# Reading a minibinder's interface with ModE, edit by edit

The starting design was an 80-residue helical minibinder, set against a bacterial protein related to the molybdenum transport protein ModE, possibly a single domain of it.

Target sequence: MKLDNADSLSIKTKIWIENDQNDLHFGKGKTEILERIEVDGSIARAAENMGMNYKKAWTHIKTLQQNVSDELVISQKGRGSGGGTTLTPKAKELIRNYRLLQAEVEEFANKRFAELFLQK

Starting design: SEALEAAKRAGVDPNDPIAIDYMIALYDAYKAGESEEILLAIFAKLMDEFGDDEIVYKSAEEKLADHREHLRFFVNDVLQ

The binder's fourth helix supplied most of the interface. It lay along the target's Y54 and W58 and reached the strand carrying S75. The binder's third helix and the following loop met target N53 and K55, while A10 in its first helix made a backbone hydrogen bond to target Y54.

All structures and binding outcomes here were computed, not measured.

## 1. D66I and F73S

The first variant changed D to I at position 66 and F to S at position 73, both in the fourth helix. D66 had formed a salt bridge with target K62, and F73 had nestled among target I43, W58, V73, I74, S75 and T85.

The pair was predicted to roughly preserve affinity, and the start remained the running best. I66 leaned on target W58 and K62, while S73 hydrogen-bonded to target Y54 and W58. These contacts may have offset the loss of the ring and salt bridge.

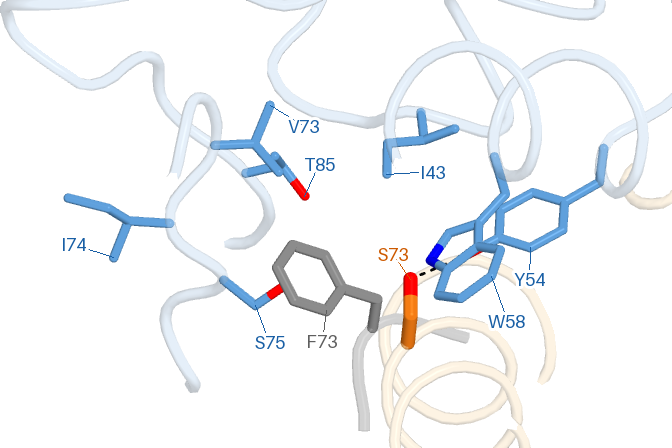
F73S, with the old side chain gray, the new one orange, and target residues including I43, Y54 and W58 blue. Only one of the repeated predictions is pictured each time, with dashes for its possible hydrogen bonds; the discussion ignores those that don't recur across predictions.

## 2. A10Y and D53A

Next came A to Y at position 10 and D to A at position 53. A10 had bonded to target Y54 through its backbone, and the loop residue D53 had rested against target K55.

Once these edits were introduced, the predicted interaction weakened sharply. No reliable bound structure emerged. Tyrosine may have crowded a close backbone approach, but either edit could have been responsible.

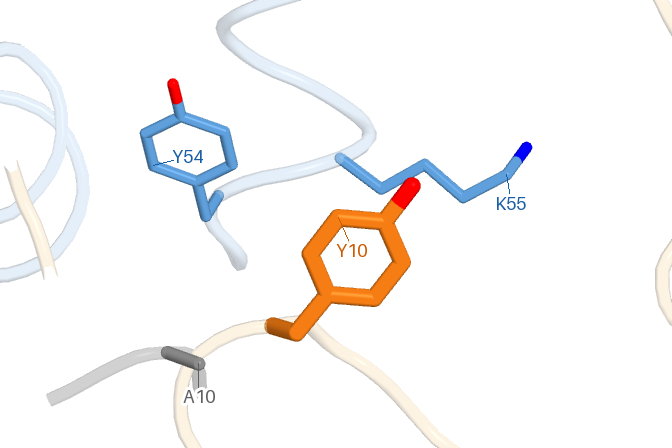
A10Y beside target Y54 and K55.

## 3. G11T and F50W

This variant changed G to T at position 11, in a loop, and F to W at position 50, in the third helix. G11 had only grazed target N53, while F50 had lain against target N53 and K55.

As I read the prediction, this was close to a non-event for binding, and neither edit was kept. T11 touched target E48 and N53 and hydrogen-bonded to the target backbone from M52 to Y54. W50 kept target K55 but lost N53, and binder F73 lost its backbone hydrogen bond with target Y54. Gains and losses may have cancelled.

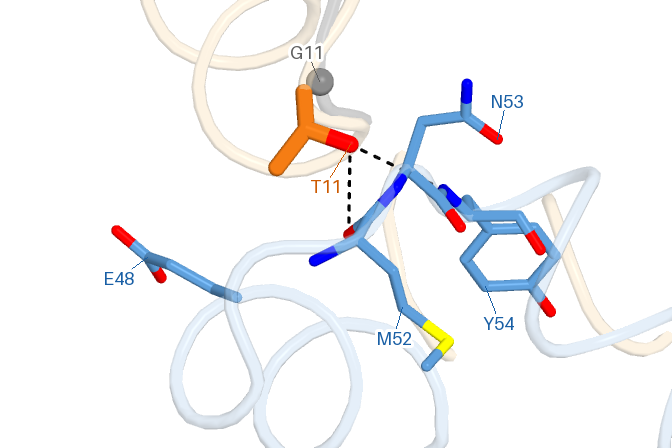
G11T with target E48, M52, N53 and Y54.

## 4. D53L and D66E

The edits were D to L at position 53 and D to E at position 66. The original aspartates had contacted target K55 and K62, respectively.

The variant was predicted to lower affinity greatly, and its placement on the target was uncertain. Leucine removed a negative charge beside a lysine, while glutamate kept its charge on a longer side chain. The first looks more disruptive, though neither was tested alone.

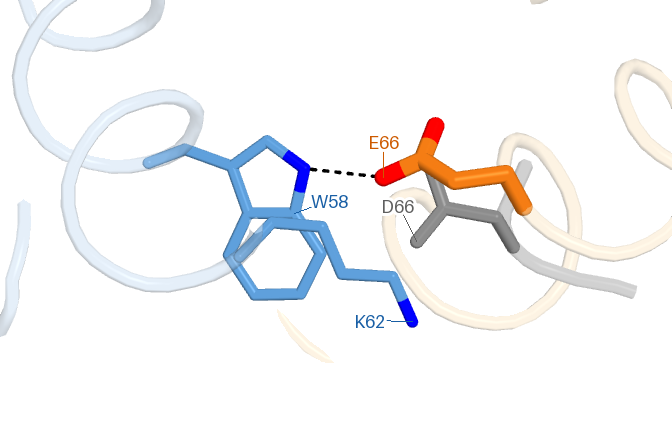
D66E near target W58 and K62.

## 5. R9H and F73L

Here R to H at position 9 accompanied F to L at position 73. R9, in the first helix, had just brushed target A44, whereas F73 had filled the space between target I43, W58 and the neighboring strands.

With both in place, the modelled interaction became far weaker, with no dependable structure to inspect. Leucine is hydrophobic but lacks phenylalanine's broad, flat face, so it may have fitted poorly. A contribution from position 9 could not be excluded.

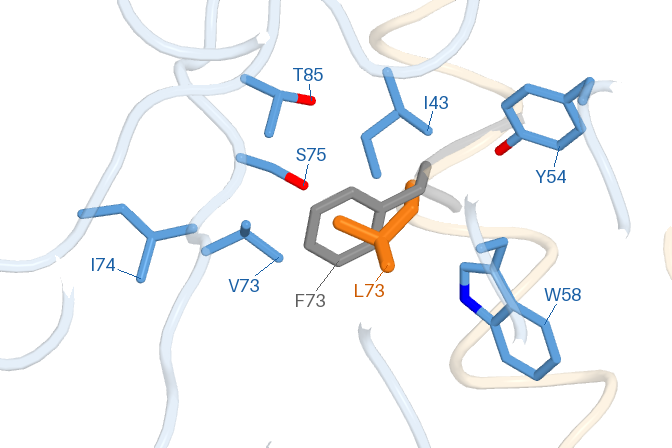
F73L among target I43, W58, V73 and T85.

## 6. F73S

F to S at position 73 now appeared alone, removing the ring that had sat against target I43, W58 and the strands.

To my eye, the prediction was a large loss for binding, and it offered no settled complex. This isolated F73 as important, probably because a small polar side chain leaves that largely hydrophobic patch uncovered. The same serine had been tolerated in variant 1, suggesting that I66 compensated there, perhaps through its contact with target W58.

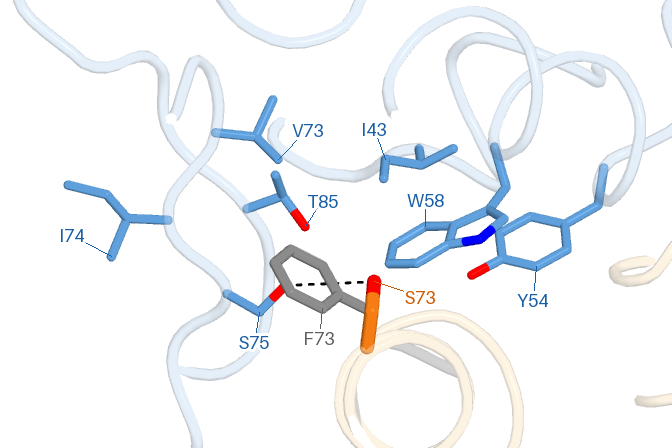
F73S facing target I43, Y54, W58 and S75.

## 7. F50Y

F to Y at position 50 added a hydroxyl to the ring that had touched target N53 and K55.

The edit was computed to be affinity-lowering, and the binder could not be placed with confidence. Size alone seems an unlikely cause, since the larger tryptophan had been tolerated alongside T11. The hydroxyl may have lacked a partner, but there were no contacts to confirm that.

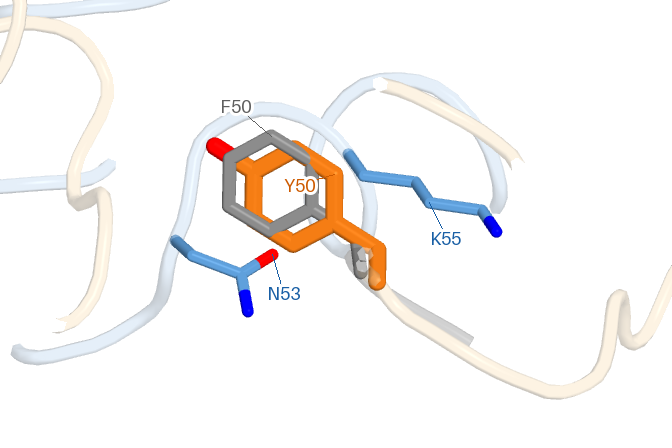
F50Y next to target N53 and K55.

## 8. H70N and F74V

The fourth helix received H to N at position 70 and F to V at position 74. Both old rings had pressed against target Y54, and H70 had also touched and hydrogen-bonded to target W58.

After these edits, predicted binding fell steeply and no trustworthy arrangement remained. Shrinking both side chains plausibly stripped cover from the target's aromatic rings, though the blame could not be divided.

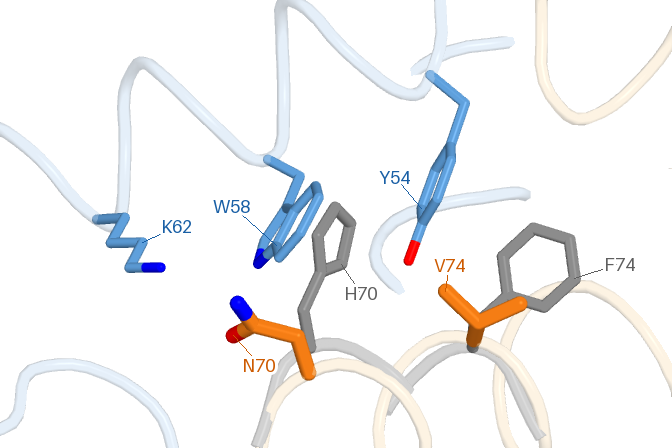
H70N and F74V with target Y54, W58 and K62.

## 9. A44I

A to I at position 44 enlarged a residue in the binder's third helix that had made no lasting contact with the target.

The way I see it, this was a predicted gain for binding, and it became the running best. I44 made no lasting target contact either, but binder E54 gained a salt bridge with target K56. Isoleucine may have altered the binder's own packing and shifted the loop, an indirect effect that the contacts could not establish.

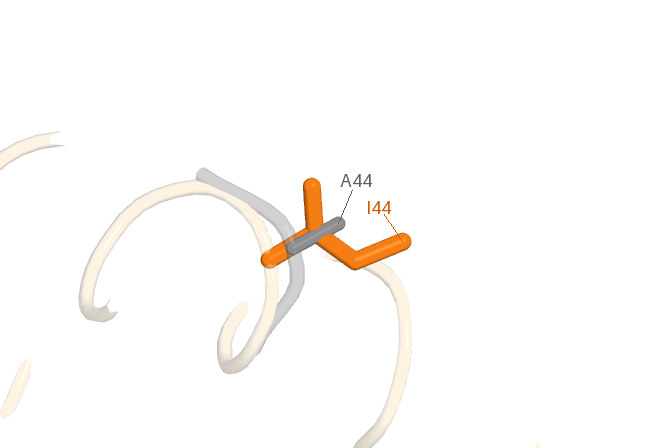
A44I in the binder, with no target residue close enough to draw.

## 10. D66M

With I44 carried forward, D to M at position 66 replaced the acid that had paired with target K62.

This variant was predicted to be about affinity-preserving, and the running best stayed unchanged. M66 lay against target W58 and K62. Binder D53 gained contact with target K55 and T59, while binder E54 lost its salt bridge. As with isoleucine earlier, nonpolar contact apparently could stand in for charge pairing here.

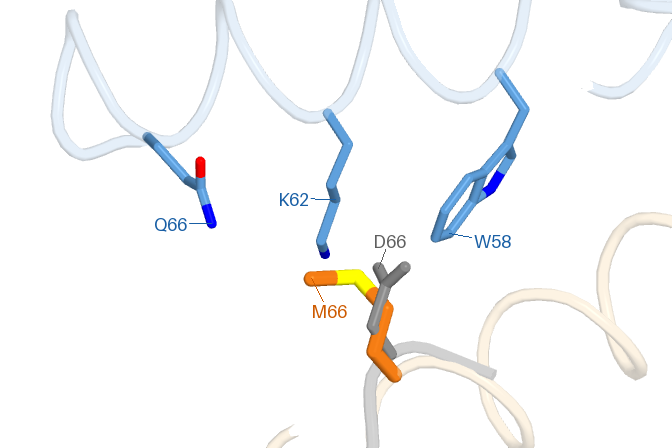
D66M alongside target W58, K62 and Q66.

## 11. H70Y and F73D

This variant combined H to Y at position 70 with F to D at position 73. H70 had contacted target Y54 and W58, and F73 had occupied the adjoining patch around target I43.

Once the pair was introduced, the computed interaction weakened drastically, leaving no credible bound structure. Burying a carboxylate among hydrophobic groups is costly, so D73 is a reasonable suspect, but the effect of Y70 remained unknown.

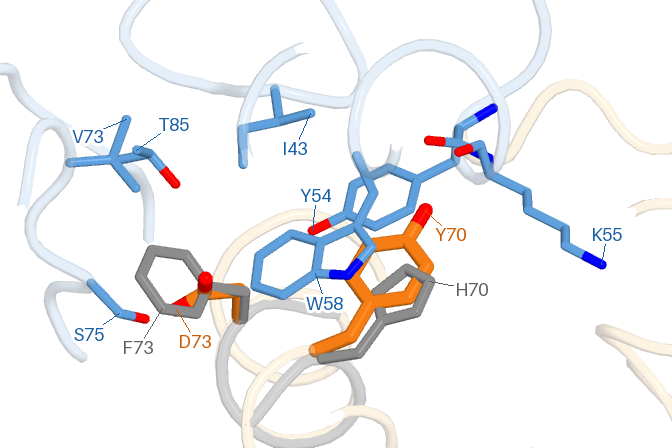
F73D and H70Y laid onto the earlier design's pose, near target I43, Y54 and W58.

## 12. F50M

F to M at position 50 put a flexible chain in place of the ring beside target N53 and K55.

I read the result as a gain in predicted binding, and M50 joined I44 in the running best. Methionine still touched both target residues and added a backbone hydrogen bond with N53. Binder V56 also gained one with target Q66. A pliable side chain may have let this region settle better than the rings did.

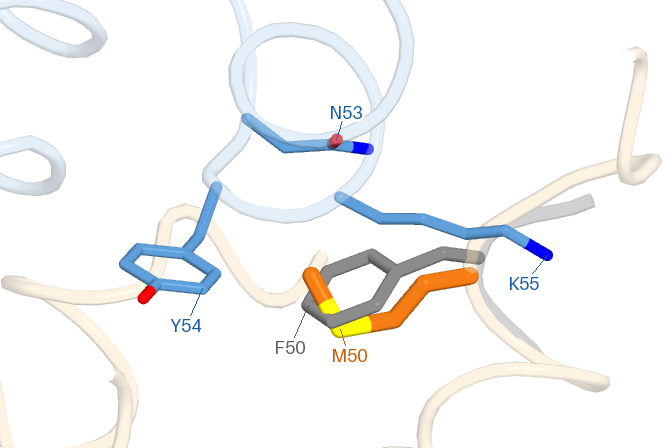
F50M with target N53, Y54 and K55.

## 13. H70F and F73R

The next edits were H to F at position 70 and F to R at position 73. Both old residues had touched target W58, with H70 also meeting target Y54 and F73 reaching the target's strands.

The combination was predicted to be strongly affinity-lowering, and its binding geometry was unresolved. As in variant 11, a charge at position 73 probably suited the hydrophobic patch poorly, although the second edit again prevented a clean attribution.

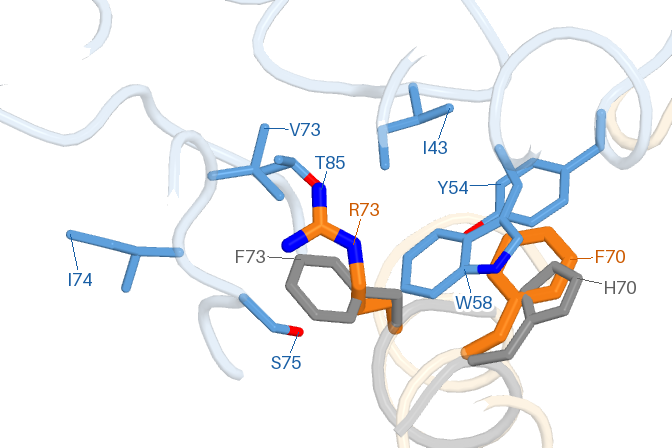
F73R and H70F laid onto the earlier design's pose, with target I43, Y54, W58 and V73.

## 14. N76F

N to F at position 76 altered the far end of the fourth helix. N76 had hydrogen-bonded to target S75, touched Q76 and made a backbone hydrogen bond with G84.

With this edit, the modelled interaction weakened greatly. F76 only skimmed target S75 and G83, and the hydrogen bonds were gone. This polar edge seemed to offer a bulky ring little to rest on.

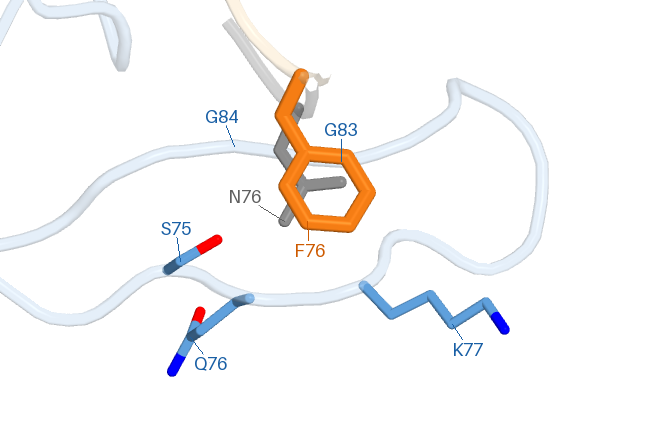
N76F near target S75, Q76, G83 and G84.

## 15. G51E and F73W

G to E at position 51 came with F to W at position 73. The loop residue G51 had made a backbone hydrogen bond with target K55, and F73 had sat between target W58 and the strands.

I take the prediction as a heavy loss for binding, with no convincing complex to examine. Tryptophan may have overfilled the site, or the loop may have needed glycine's backbone freedom.

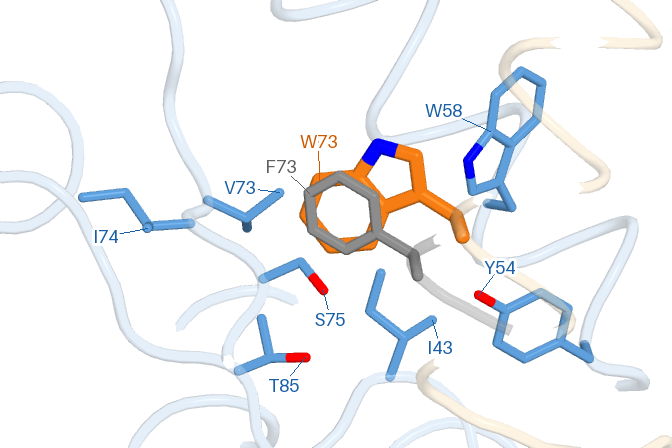
F73W among target I43, W58, S75 and T85.

## 16. N76T and Q80H

This variant changed N to T at position 76 and Q to H at position 80, the binder's terminus. N76 had engaged target S75, Q76 and G84, while Q80 had hydrogen-bonded to the backbone of target G78.

The pair was computed to lower affinity substantially. T76 kept the bond to target S75 and touched G83 and G84, but lost the Q76 contact and the backbone bond. H80 scarcely reached target G78 and G82. Lost hydrogen bonds at either position could explain the decline.

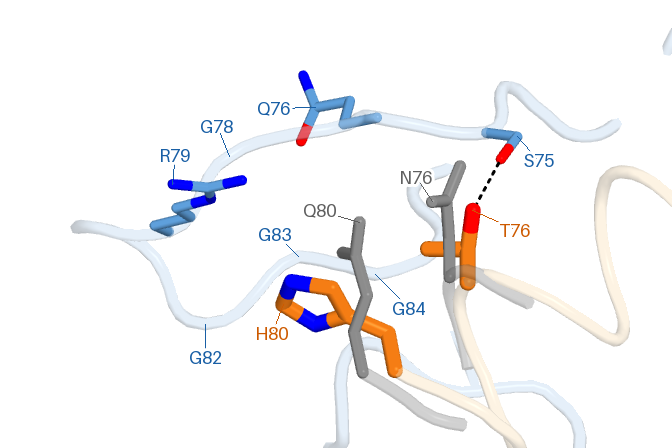
N76T and Q80H with target S75, Q76, G78 and G84.

## 17. D52P and H70M

Here the edits were D to P at position 52 and H to M at position 70. The loop residue D52 had made only glancing contact with target K55, and H70 had lain against target Y54 and W58.

Once both were introduced, the predicted interaction strengthened, giving a new running best. P52 stayed peripheral, and M70 covered the same target rings. Binder D53 gained a salt bridge with target K55, although M50 lost contact with that lysine and binder V56 lost its bond to target Q66. Proline may have stiffened the loop, and methionine often sits well against aromatic rings, but neither edit could be credited alone.

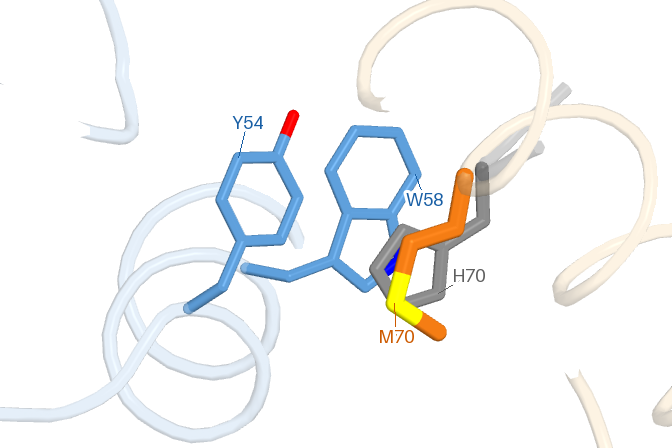
H70M against target Y54 and W58.

## What this target wants from a binder

The overall best was variant 17, carrying A44I, F50M, D52P and H70M. It was predicted to bind far better than the start, with a confidently modelled interface.

Final design: SEALEAAKRAGVDPNDPIAIDYMIALYDAYKAGESEEILLAIFIKLMDEMGPDEIVYKSAEEKLADHREMLRFFVNDVLQ

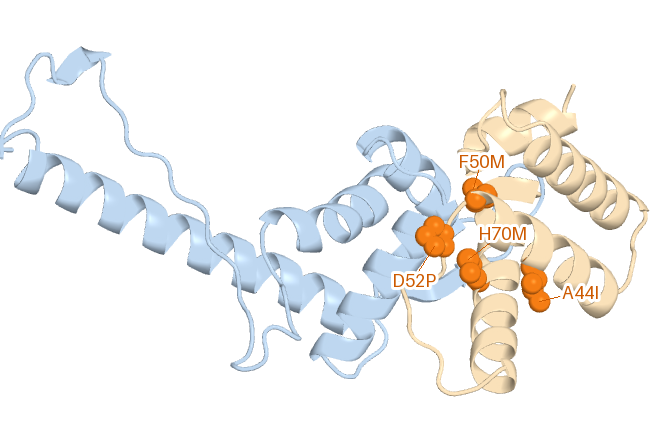
The final complex, with the target pale blue, the binder pale orange and side chains that differ from the start as orange spheres.

The predictions favor hydrophobic cover for target I43, Y54 and W58, supplied by binder F73 along with M70, F74 and V78. Every variant that replaced F73 fared far worse, except when serine came with I66. Position 66 itself accepted either aspartate or methionine.

Around that center, they favor polar partners: binder N76 and Q80 for the target's strand edge and loop, D77 for target I43's backbone, Y54 and T85, and acidic side chains facing target K55, K56 and K62. In and after the binder's third helix, they favor isoleucine at 44 and flexible methionine at 50, with glycine and proline following in the best design.

The clearest things to avoid are tyrosine at 50, phenylalanine at 76 and serine alone at 73. Paired edits also caution, less directly, against putting a charge at 73, shrinking 70 and 74 together, or removing the acid at 53.